A glutamine on a short helical stretch is the most distinctive residue of this site, a polar side chain beside a patch of leucine and isoleucines. It belongs to an ABM domain-containing protein from Pacificibacter, targeted here with an antibody Fv.

Target sequence, possibly one domain of the protein: MKNIQIVETVTFRSFAGGNPQAVAQASNAMTPFLVRQTGFISRRLPVGDDGIWLDHVQWANMDAAQAAAKAISSAPKAETLLALIDIQSATMRHDTLINAQAT

Starting Fv: VH: EVQLQQSGAELARPGASVKLSCKASGYEFTTLAMQWVKQRPGQGLEWIGAINEQLGFQRYIQNFKGKATLTADKSSSTAYMQLSSLASEDSAVYYCARRENNDTYGGFEYWGQGTSVTVSS VL: DIVMTQSPASLSMAIGEKVTIRCITSTDLRRSLNWYQQKPGEPPKLLISEANILHPGVPSRFSSSGYGTDFVFTIENMLSEDVADYYCLQRYHSSSTFGGGTKLEIK

Co-folded model of the target and the binder:
């Protein structure tokens, strides 16, 4: 049985106190937690001109994504990031990674 | 029209638990999120916390960590708050509230009618 | 948690007088502050968002100003229907906090 890689995408807006630098710093503080999660592959966090952030995380499989989602509530730095997120605006999806190209 | 309908009054004994509900209607959710507020008789408003069901995140003010537990059921559009280890200071009216979906910087425009909780020995 | 210090705790005013309520915060909120009115037996009602934006349907005698840590709420020409409790609320973080409230009465 092949492992099916998963892309987890969370979109959100930030509160007025969550200027881009503060959000970026809080997001970067999550890196030690994320790299220790079994199945973590990559993360990108772009923000659009419309103020919508897109947290893009690649996982080795759905089990890895789901395990990380359960663990994030106890992550040491999660509170700083969550304080900057308008959680009412936040949505999440999981998609099967069909093809990826990198240089 | 957005409406938040809360469950009926609760009478409980000290040490018990109660679970309050808040049903949202009048718009479609991509995710269920809700705020909760406490008001003791003759006292001011206290923000308790908020939940986003899809992300599994809850936020609590320090005084309510361990006292309140927020959950939600998107299929019934209902948010819940459980209060544990009830004591007399938990006797209050509890509100659910929510802001307009596309107005991140706005205030809580939508409020439930409140649920009275009375803790008596 | 962001501390919100609202003053005065109570205030008696005559009809037609100017009401002033202050909210001082422990953290620079920029403009992320709301004002609410609450009448007995009712849930709170949103009056002002983003420190100075009047919610639709709220009379123009209500206003607010401020930025950062010091915010002022004003009722010009008080009416008997303005008898209520008033609260500031910070919306700077996903964890909000209310001010202690101000009870407004007719003198």
């Amino acid at each position: 049985m092949k492992n099916i890689q998963i892309v987890e995408t969370v979109t959100f807006r930030s509160f007025a106190g969550g200027n881009p630098q503060a959000v970026a710093q809080a997001s970067n503080a999550m890196t030690p937690f994320l790299v220790r999660q079994t199945g973590f592959i990559s993360r990108r966090l772009p923000v659009g001109d419309d103020g919508i952030w897109l947290d893009h995380v690649q996982w080795a499989n759905m089990d890895a994504a789901q395990a990380a989602a359960k663990a994030i509530s106890s992550a040491p730095k999660a509170e700083t990031l969550l304080a900057l997120i308008d959680i009412q605006s936040a949505t999440m999806r999981h998609d099967t990674l069909i093809n990826a190209q990198a240089t | 029209e957005v409406q938040l309908q809360q469950s009926g009054a609760e009478l409980a004994r000290p040490g018990a638990s109660v679970k309050l509900s808040c049903k949202a209607s009048g718009y479609e959710f991509t995710t269920l999120a809700m705020q909760w507020v406490k008001q003791r008789p003759g006292q001011g408003l206290e923000w308790i916390g908020a939940i986003n069901e899809q992300l599994g995140f809850q936020r609590y003010i320090q005084n309510f960590k361990g006292k309140a537990t927020l959950t939600a059921d998107k299929s019934s559009s209902t948010a819940y708050m459980q209060l544990s280890s009830l004591a007399s200071e938990d006797s209050a009216v509890y509100y659910c509230a929510r802001r307009e979906n596309n107005d991140t910087y706005g205030g809580f425009e939508y409020w439930g009618q409140g649920t009275s909780v009375t803790v008596s020995s | 948690d962001i501390v919100m210090t609202q003053s005065p705790a109570s205030l008696s005013m005559a009809i037609g007088e100017k009401v002033t309520i202050r909210c001082i915060t422990s953290t620079d909120l920029r403009r992320s502050l709301n004002w609410y009115q609450q009448k007995p037996g009712e849930p709170p009602k949103l009056l002002i968002s983003e420190a100075n934006i009047l919610h639709p349907g709220v009379p123009s005698r209500f206003s607010s100003s401020g930025y950062g840590t010091d915010f002022v709420f004003t009722i010009e020409n008080m009416l008997s229907e303005d008898v209520a409790d008033y609260y500031c609320l910070q919306r700077y973080h996903s964890s909000s906090t209310f001010g202690g409230g101000t009870k407004l009465e007719i003198k």

Every structure was modelled, and computation alone decided whether a change helped, hurt or maintained binding. H: and L: mark the antibody's heavy and light chains, numbered sequentially along each, and unprefixed residues are the target's.

In the starting model, that glutamine, Gln88, met CDR-H1 and CDR-H3. CDR-H2 lay along Leu82, Ile87 and the stretch from Ala90 to Met92, while CDR-L3 reached Ala83 and the loop around Phe15. Each mutant was compared with the template, meaning the best design up to that point.

## Mutant 1: H:Gly106

The first mutant had asparagine in place of H:Gly106, a CDR-H3 residue with no consistent target contact. Predicted affinity was essentially unchanged, and the starting design remained the template. The asparagine found no lasting partner either. Elsewhere, H:Asp103 gained a salt bridge to Arg13 and H:Thr104 lost its hydrogen bond to Asp86, so small gains and losses may have cancelled.

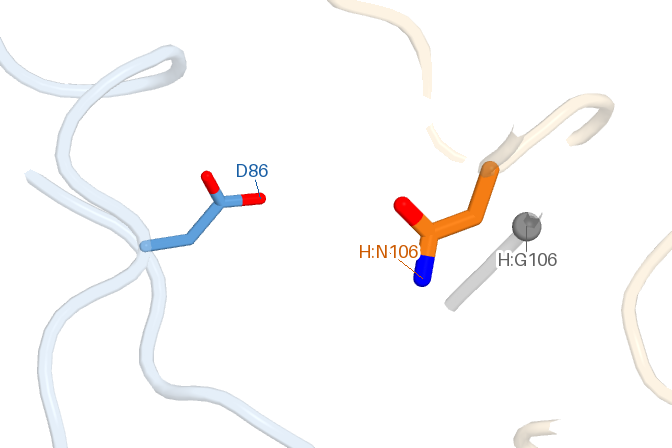
Asparagine (orange) in place of H:Gly106 (gray), with the target's Asp86 in blue. In every panel, a dashed line is a polar contact in that particular model; the text goes by what most predictions agree on, which may be fewer bonds.

## Mutant 2: H:Phe57

Next came tryptophan in place of H:Phe57, which had rested against Ile72 and Leu82 from CDR-H2. This mutant was superior by the score and became the template. The indole gave up Ile72, kept Leu82 and reached Ile85, Ile87 and Ala90, while H:Gln35 gained a hydrogen bond to Gln88. The larger ring probably covered this hydrophobic patch more completely.

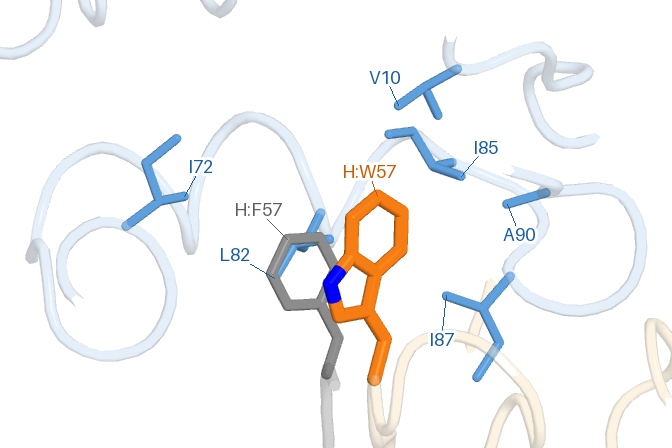
Tryptophan in place of H:Phe57, with Val10, Ile72, Leu82, Ile85, Ile87 and Ala90.

## Mutant 3: H:Asn52

Proline went in place of H:Asn52, a CDR-H2 residue that touched Ile87 and hydrogen-bonded to the backbone of Ile87 and Ala90. Predicted affinity was far lower, and the substitution was dropped. No reliable pose emerged. Proline has no side-chain amide to make those bonds, and its ring may also have strained the loop.

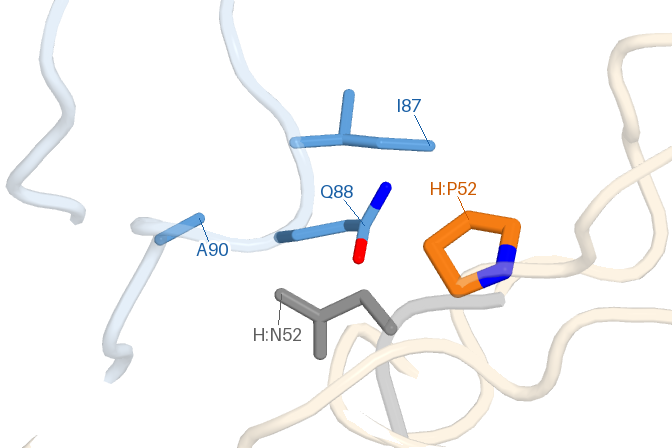
Proline in place of H:Asn52, with Ile87, Gln88 and Ala90.

## Mutant 4: H:Arg99, H:Asn102 and L:Tyr92

This mutant combined glutamine in place of H:Arg99, tryptophan in place of H:Asn102 and serine in place of L:Tyr92. The arginine had formed a salt bridge with Asp86 and a hydrogen bond with Gln88, the asparagine had grazed Arg13, and the tyrosine had lain on Ala16 and Gly17.

The set was computed to be strongly unfavorable and was discarded. The model could not place the antibody with confidence. Losing both a charge pair and an aromatic contact was a plausible cause, though no single substitution could be blamed.

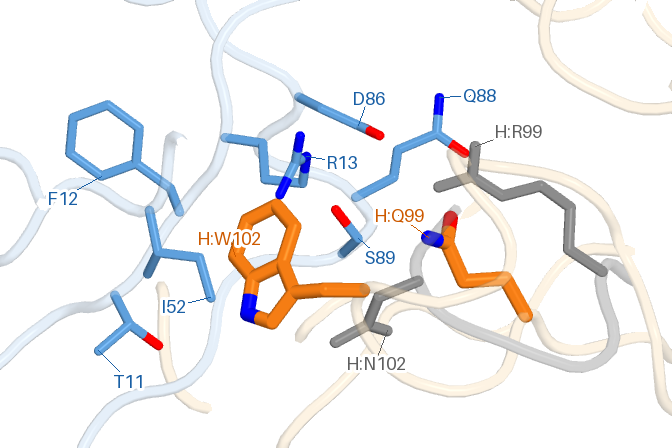
Tryptophan in place of H:Asn102 and glutamine in place of H:Arg99, with target residues including Arg13, Asp86 and Gln88.

## Mutant 5: H:Asn52

Arginine was tried in place of H:Asn52, the partner of the Ile87 and Ala90 backbone. The mutant was markedly inferior by the score, so the template stood. Again there was no trustworthy pose. Arginine can donate hydrogen bonds, but it was probably too long to make them where a compact amide had fitted.

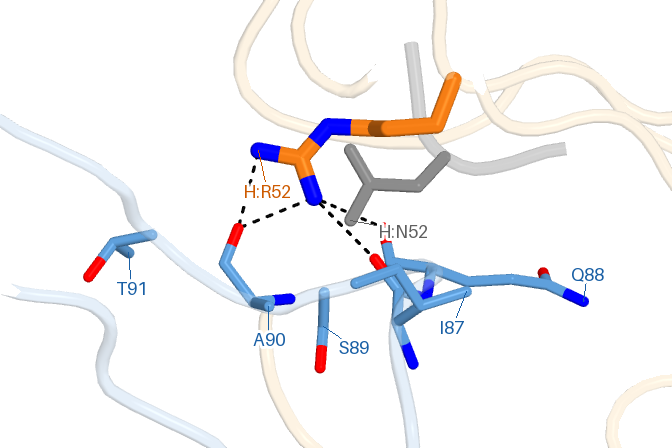
Arginine in place of H:Asn52, with the stretch from Ile87 to Thr91.

## Mutant 6: L:Tyr92

Here lysine stood in place of L:Tyr92, whose ring lay against Ala16 and Gly17 from CDR-L3. The substitution was expected to reduce affinity and was not kept. Lysine only brushed Phe15, and the salt bridges from H:Arg59 to Glu79 and from H:Arg99 to Asp86 disappeared. A flexible, charged chain seemed a poor replacement for a flat ring on these small residues.

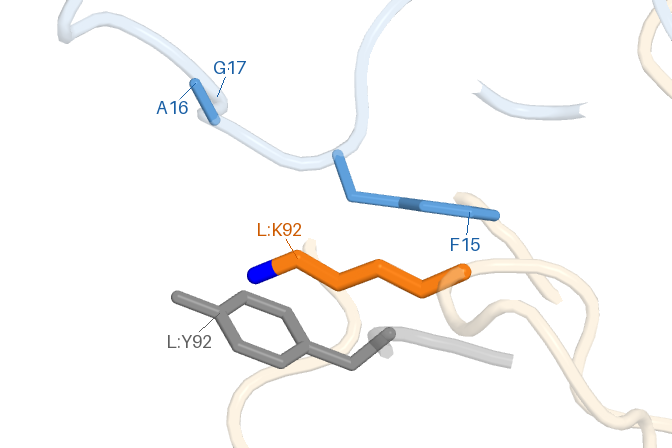
Lysine in place of L:Tyr92, with Phe15, Ala16 and Gly17.

## Mutant 7: L:Ser94

Isoleucine was put in place of L:Ser94, which hydrogen-bonded to the backbone of Ala83. Predicted affinity fell sharply, and the mutant was set aside. Its pose was too uncertain to interpret. Isoleucine lacks the hydroxyl and adds branched bulk, probably where the chains approached too closely to allow it.

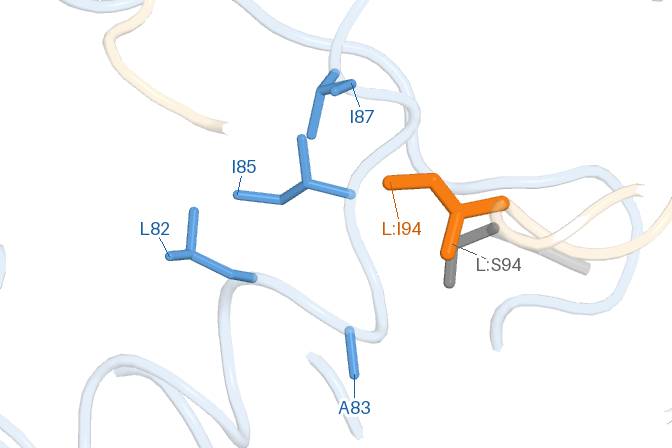
Isoleucine in place of L:Ser94, overlaid on the earlier pose with Leu82, Ala83, Ile85 and Ile87.

## Mutant 8: H:Asn52, H:Asn102 and L:Tyr92

The substitutions were serine in place of H:Asn52, aspartate in place of H:Asn102 and threonine in place of L:Tyr92. The old residues had respectively bonded to the Ile87 and Ala90 backbone, skimmed Arg13, and covered Ala16 and Gly17.

By the score this combination was far inferior, and it went no further. The antibody shifted, leaving the serine and aspartate without stable contacts and the threonine just reaching Phe15. H:Arg59 also lost its salt bridge to Glu79. Serine may have been too short to stand in for the amide, but its effect was not isolated.

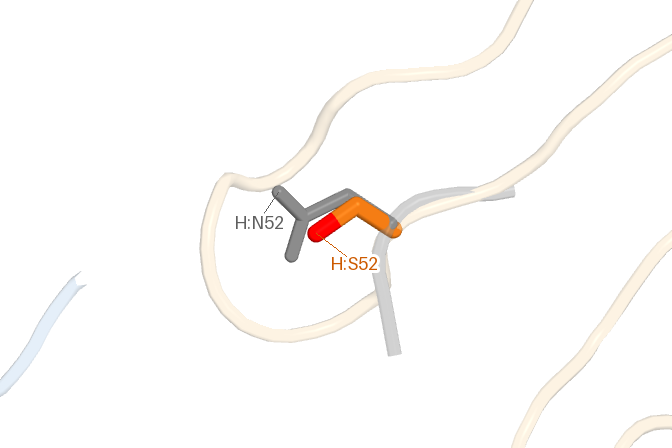
Serine in place of H:Asn52, with the old binder overlaid on the new pose and no target residue near enough to draw.

## Mutant 9: H:Tyr105

This one carried isoleucine in place of H:Tyr105, a CDR-H3 residue touching Ala16. It was computed to be about neutral, and the tyrosine stayed. Isoleucine settled against Phe15 while H:Thr104 lost its contact there. One nonpolar contact apparently made up for another, with no particular need for a ring.

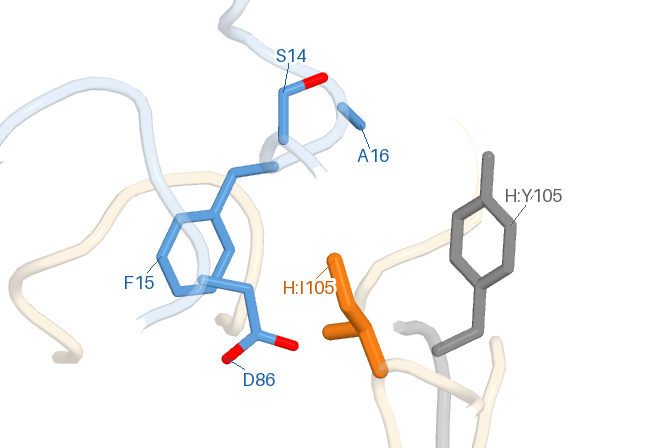
Isoleucine in place of H:Tyr105, with Ser14, Phe15, Ala16 and Asp86.

## Mutant 10: H:Asn52, H:Arg99 and L:Tyr92

Tyrosine in place of H:Asn52 was joined by threonine in place of H:Arg99 and aspartate in place of L:Tyr92. The original residues had engaged the Ile87 and Ala90 backbone, Asp86 and Gln88, and Ala16 and Gly17, respectively.

Together they were expected to reduce affinity greatly, and none was retained. In a displaced pose, the new tyrosine touched Ile87 without the backbone bonds, while the threonine and aspartate only grazed Gln88 and Phe15. H:Ala33 and H:Gln35 also let go of Gln88. Too many anchors were probably removed at once.

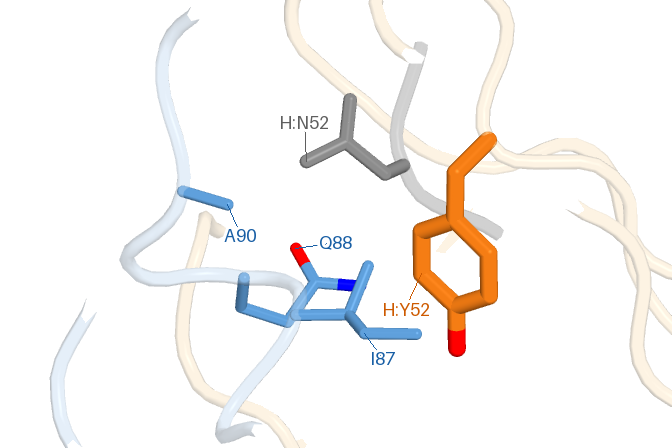
Tyrosine in place of H:Asn52, with Ile87, Gln88 and Ala90.

## Mutant 11: H:Thr31

In CDR-H1, asparagine went in place of H:Thr31, which leaned on Thr91. Predicted affinity hardly moved, and neither did the choice of template. The asparagine left Thr91 and made only glancing contact with Gln88, suggesting that the original contact contributed little.

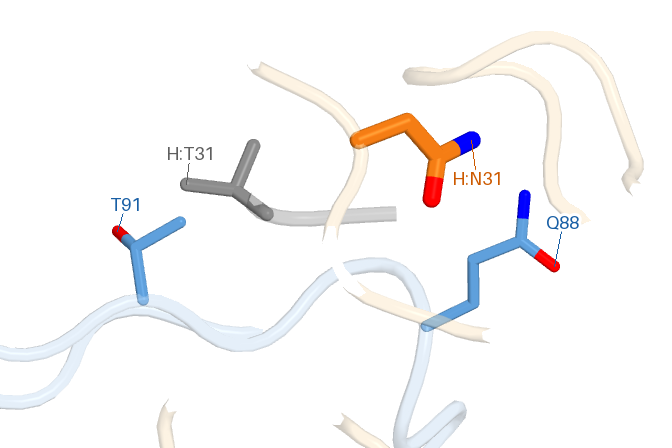
Asparagine in place of H:Thr31, with Gln88 and Thr91.

## Mutant 12: H:Leu32, H:Ala33 and H:Thr104

This mutant had phenylalanine in place of H:Leu32, serine in place of H:Ala33 and proline in place of H:Thr104. The leucine had lightly touched Gln88, the alanine had sat against it, and the threonine had contacted Phe15.

The combination was computed to be unfavorable and was left behind. Serine kept the Gln88 contact, phenylalanine had no regular partner, and proline only skirted Arg13 and Asp86. H:Arg99 lost its salt bridge to Asp86, perhaps because proline reshaped CDR-H3, although the individual effects could not be separated.

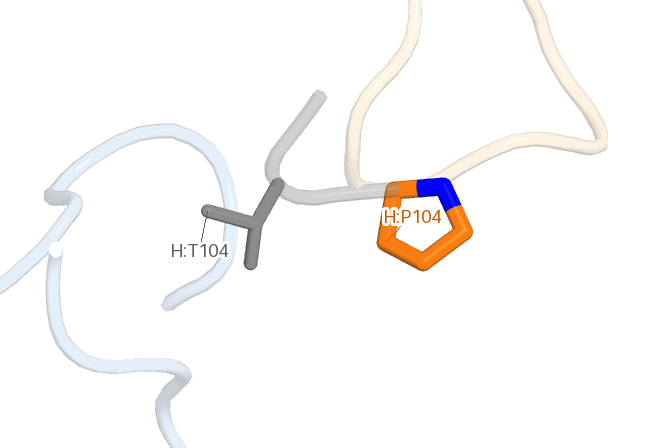
Proline in place of H:Thr104, with the old binder overlaid on the new pose and no target residue within drawing range.

## Mutant 13: H:Thr31, L:Tyr92 and L:Ser94

Isoleucine in place of H:Thr31 came with lysine in place of L:Tyr92 and threonine in place of L:Ser94. The old contacts were Thr91, Ala16 and Gly17, and the Ala83 backbone, in that order.

Predicted affinity was much lower, and the template was retained. No dependable pose was found. The lysine alone had cost less, so the other substitutions probably added to the damage. Threonine keeps a hydroxyl but branches like isoleucine, which would fit a cramped site at L:94 without proving it.

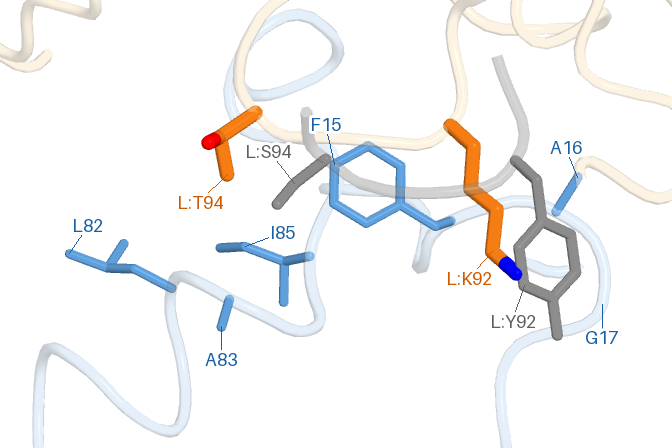
Threonine in place of L:Ser94 and lysine in place of L:Tyr92, with target residues including Ala16, Gly17 and Ala83.

## Mutant 14: H:Thr31

Aspartate was tested in place of H:Thr31, the residue resting on Thr91. The mutant was level with the template by the score and was not adopted. Like asparagine, aspartate merely brushed Gln88. The position seemed peripheral enough to accept a negative charge.

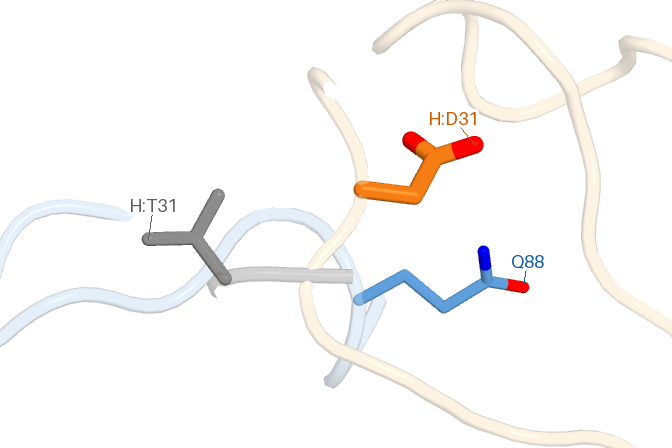
Aspartate in place of H:Thr31, with Gln88 shown and the old binder overlaid on the new pose.

## Mutant 15: H:Ala50

Tryptophan was introduced in place of H:Ala50, a CDR-H2 residue in slight contact with Ile87. This was computed to be unfavorable, so alanine remained. The indole pressed against Ile87 and Gln88, and new hydrogen bonds to the Gln88 backbone appeared nearby. However, H:Trp57 lost Ala90, H:Arg59 lost Ile87 and H:Arg99 no longer packed against Gln88. The ring likely made room for itself at its neighbors' expense.

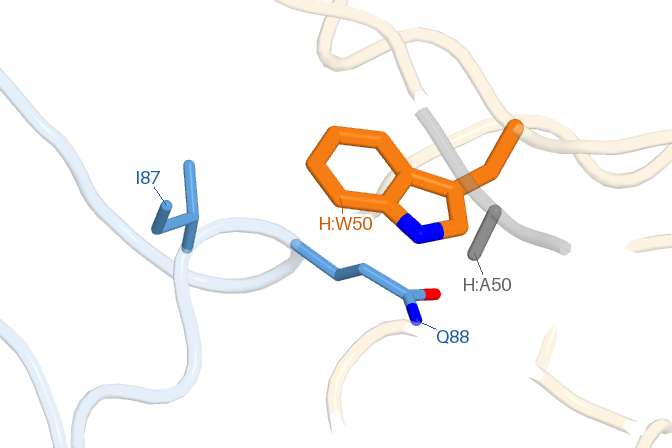
Tryptophan in place of H:Ala50, with Ile87 and Gln88.

## Mutant 16: L:Tyr92

Phenylalanine took the place of L:Tyr92 over Ala16 and Gly17. The substitution was expected to preserve affinity, and the template kept its tyrosine. Phenylalanine made the same contacts. Set beside the lysine result, this suggested that the ring mattered and the hydroxyl was dispensable.

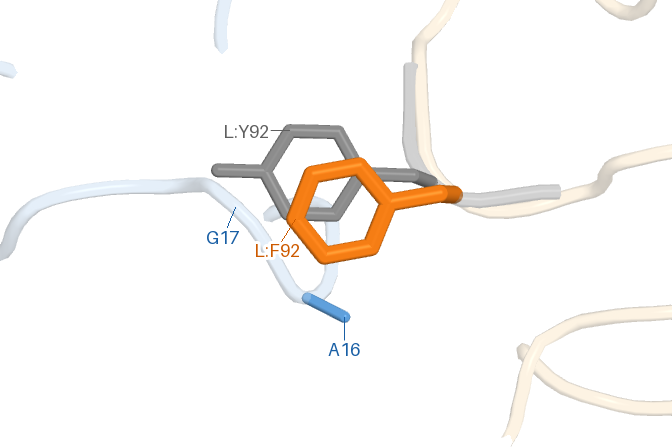
Phenylalanine in place of L:Tyr92, with Ala16 and Gly17.

## Mutant 17: H:Phe108, L:Ser95 and L:Ser96

This mutant brought methionine in place of H:Phe108, asparagine in place of L:Ser95 and phenylalanine in place of L:Ser96. None of these CDR3 residues had been in sustained contact with the target.

Predicted affinity was higher, and all three entered the template. Only L:Phe96 reached the target, packing against Phe15. L:Tyr92 gained a backbone hydrogen bond with Gly17 and H:Gln35 packed against Gln88, while H:Thr104 and H:Tyr105 released Phe15 and Ala16. The new aromatic pairing was a plausible explanation, but the other substitutions could have helped by adjusting the loops, so the credit belonged to the set.

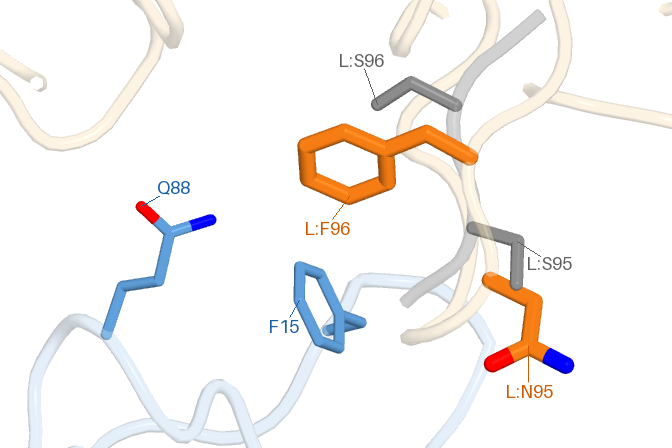
Phenylalanine in place of L:Ser96 and asparagine in place of L:Ser95, with Phe15 and Gln88.

## Mutant 18: H:Arg59

Valine was put in place of H:Arg59, which formed a salt bridge with Glu79 and lay across Leu82, Ala83 and Ile87. The substitution was expected to enhance affinity and was carried forward. Valine kept only the Ile87 contact, and the framework residue H:Lys65 took over the salt bridge to Glu79. A compact nonpolar side chain probably suited the hydrophobic patch better, with the charge pairing supplied from elsewhere.

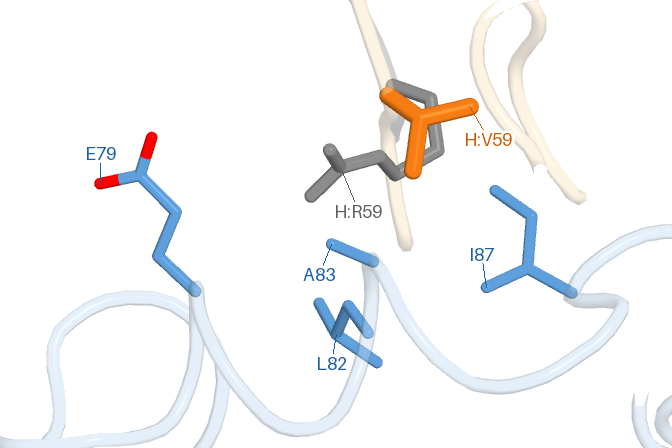
Valine in place of H:Arg59, with Glu79, Leu82, Ala83 and Ile87.

## The resulting design

The best design overall was mutant 18, which carried H:Trp57, H:Val59, H:Met108, L:Asn95 and L:Phe96. It was far superior to the starting Fv by the score, and its interface was modelled with confidence.

Final Fv: VH: EVQLQQSGAELARPGASVKLSCKASGYEFTTLAMQWVKQRPGQGLEWIGAINEQLGWQVYIQNFKGKATLTADKSSSTAYMQLSSLASEDSAVYYCARRENNDTYGGMEYWGQGTSVTVSS VL: DIVMTQSPASLSMAIGEKVTIRCITSTDLRRSLNWYQQKPGEPPKLLISEANILHPGVPSRFSSSGYGTDFVFTIENMLSEDVADYYCLQRYHSNFTFGGGTKLEIK

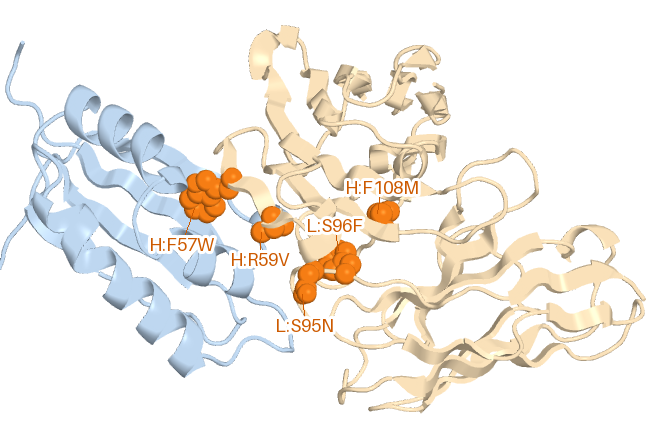
The final complex, with the target in pale blue, the binder in pale orange and the side chains changed from the start as orange spheres.

## What the predictions favored

On the hydrophobic patch, the predictions favored a large aromatic at H:57, where tryptophan finally covered Val10, Leu82, Ile85, Ile87 and Ala90, with a compact valine at H:59 against Ile87. On the Phe15 to Gly17 loop they favored an aromatic ring at L:92, either tyrosine or phenylalanine. L:Phe96 against Phe15 also looked useful, though it was tested only alongside other substitutions.

Exposed target backbone was best met by small polar side chains, with H:Asn52 bonding to Ile87 and Ala90 and L:Ser94 to Ala83. Gln88 sat among H:Ala33, H:Ala50 and its hydrogen-bond partner H:Gln35. The acidic residues kept positive partners, H:Arg99 for Asp86 and H:Lys65 for Glu79, although H:Arg99 was never changed alone. H:31, H:105 and H:106 tolerated the single substitutions tried there.

The predictions argued against replacing H:Asn52, putting branched bulk at L:94, giving up the ring at L:92, or crowding Ile87 and Gln88 with a large side chain at H:50.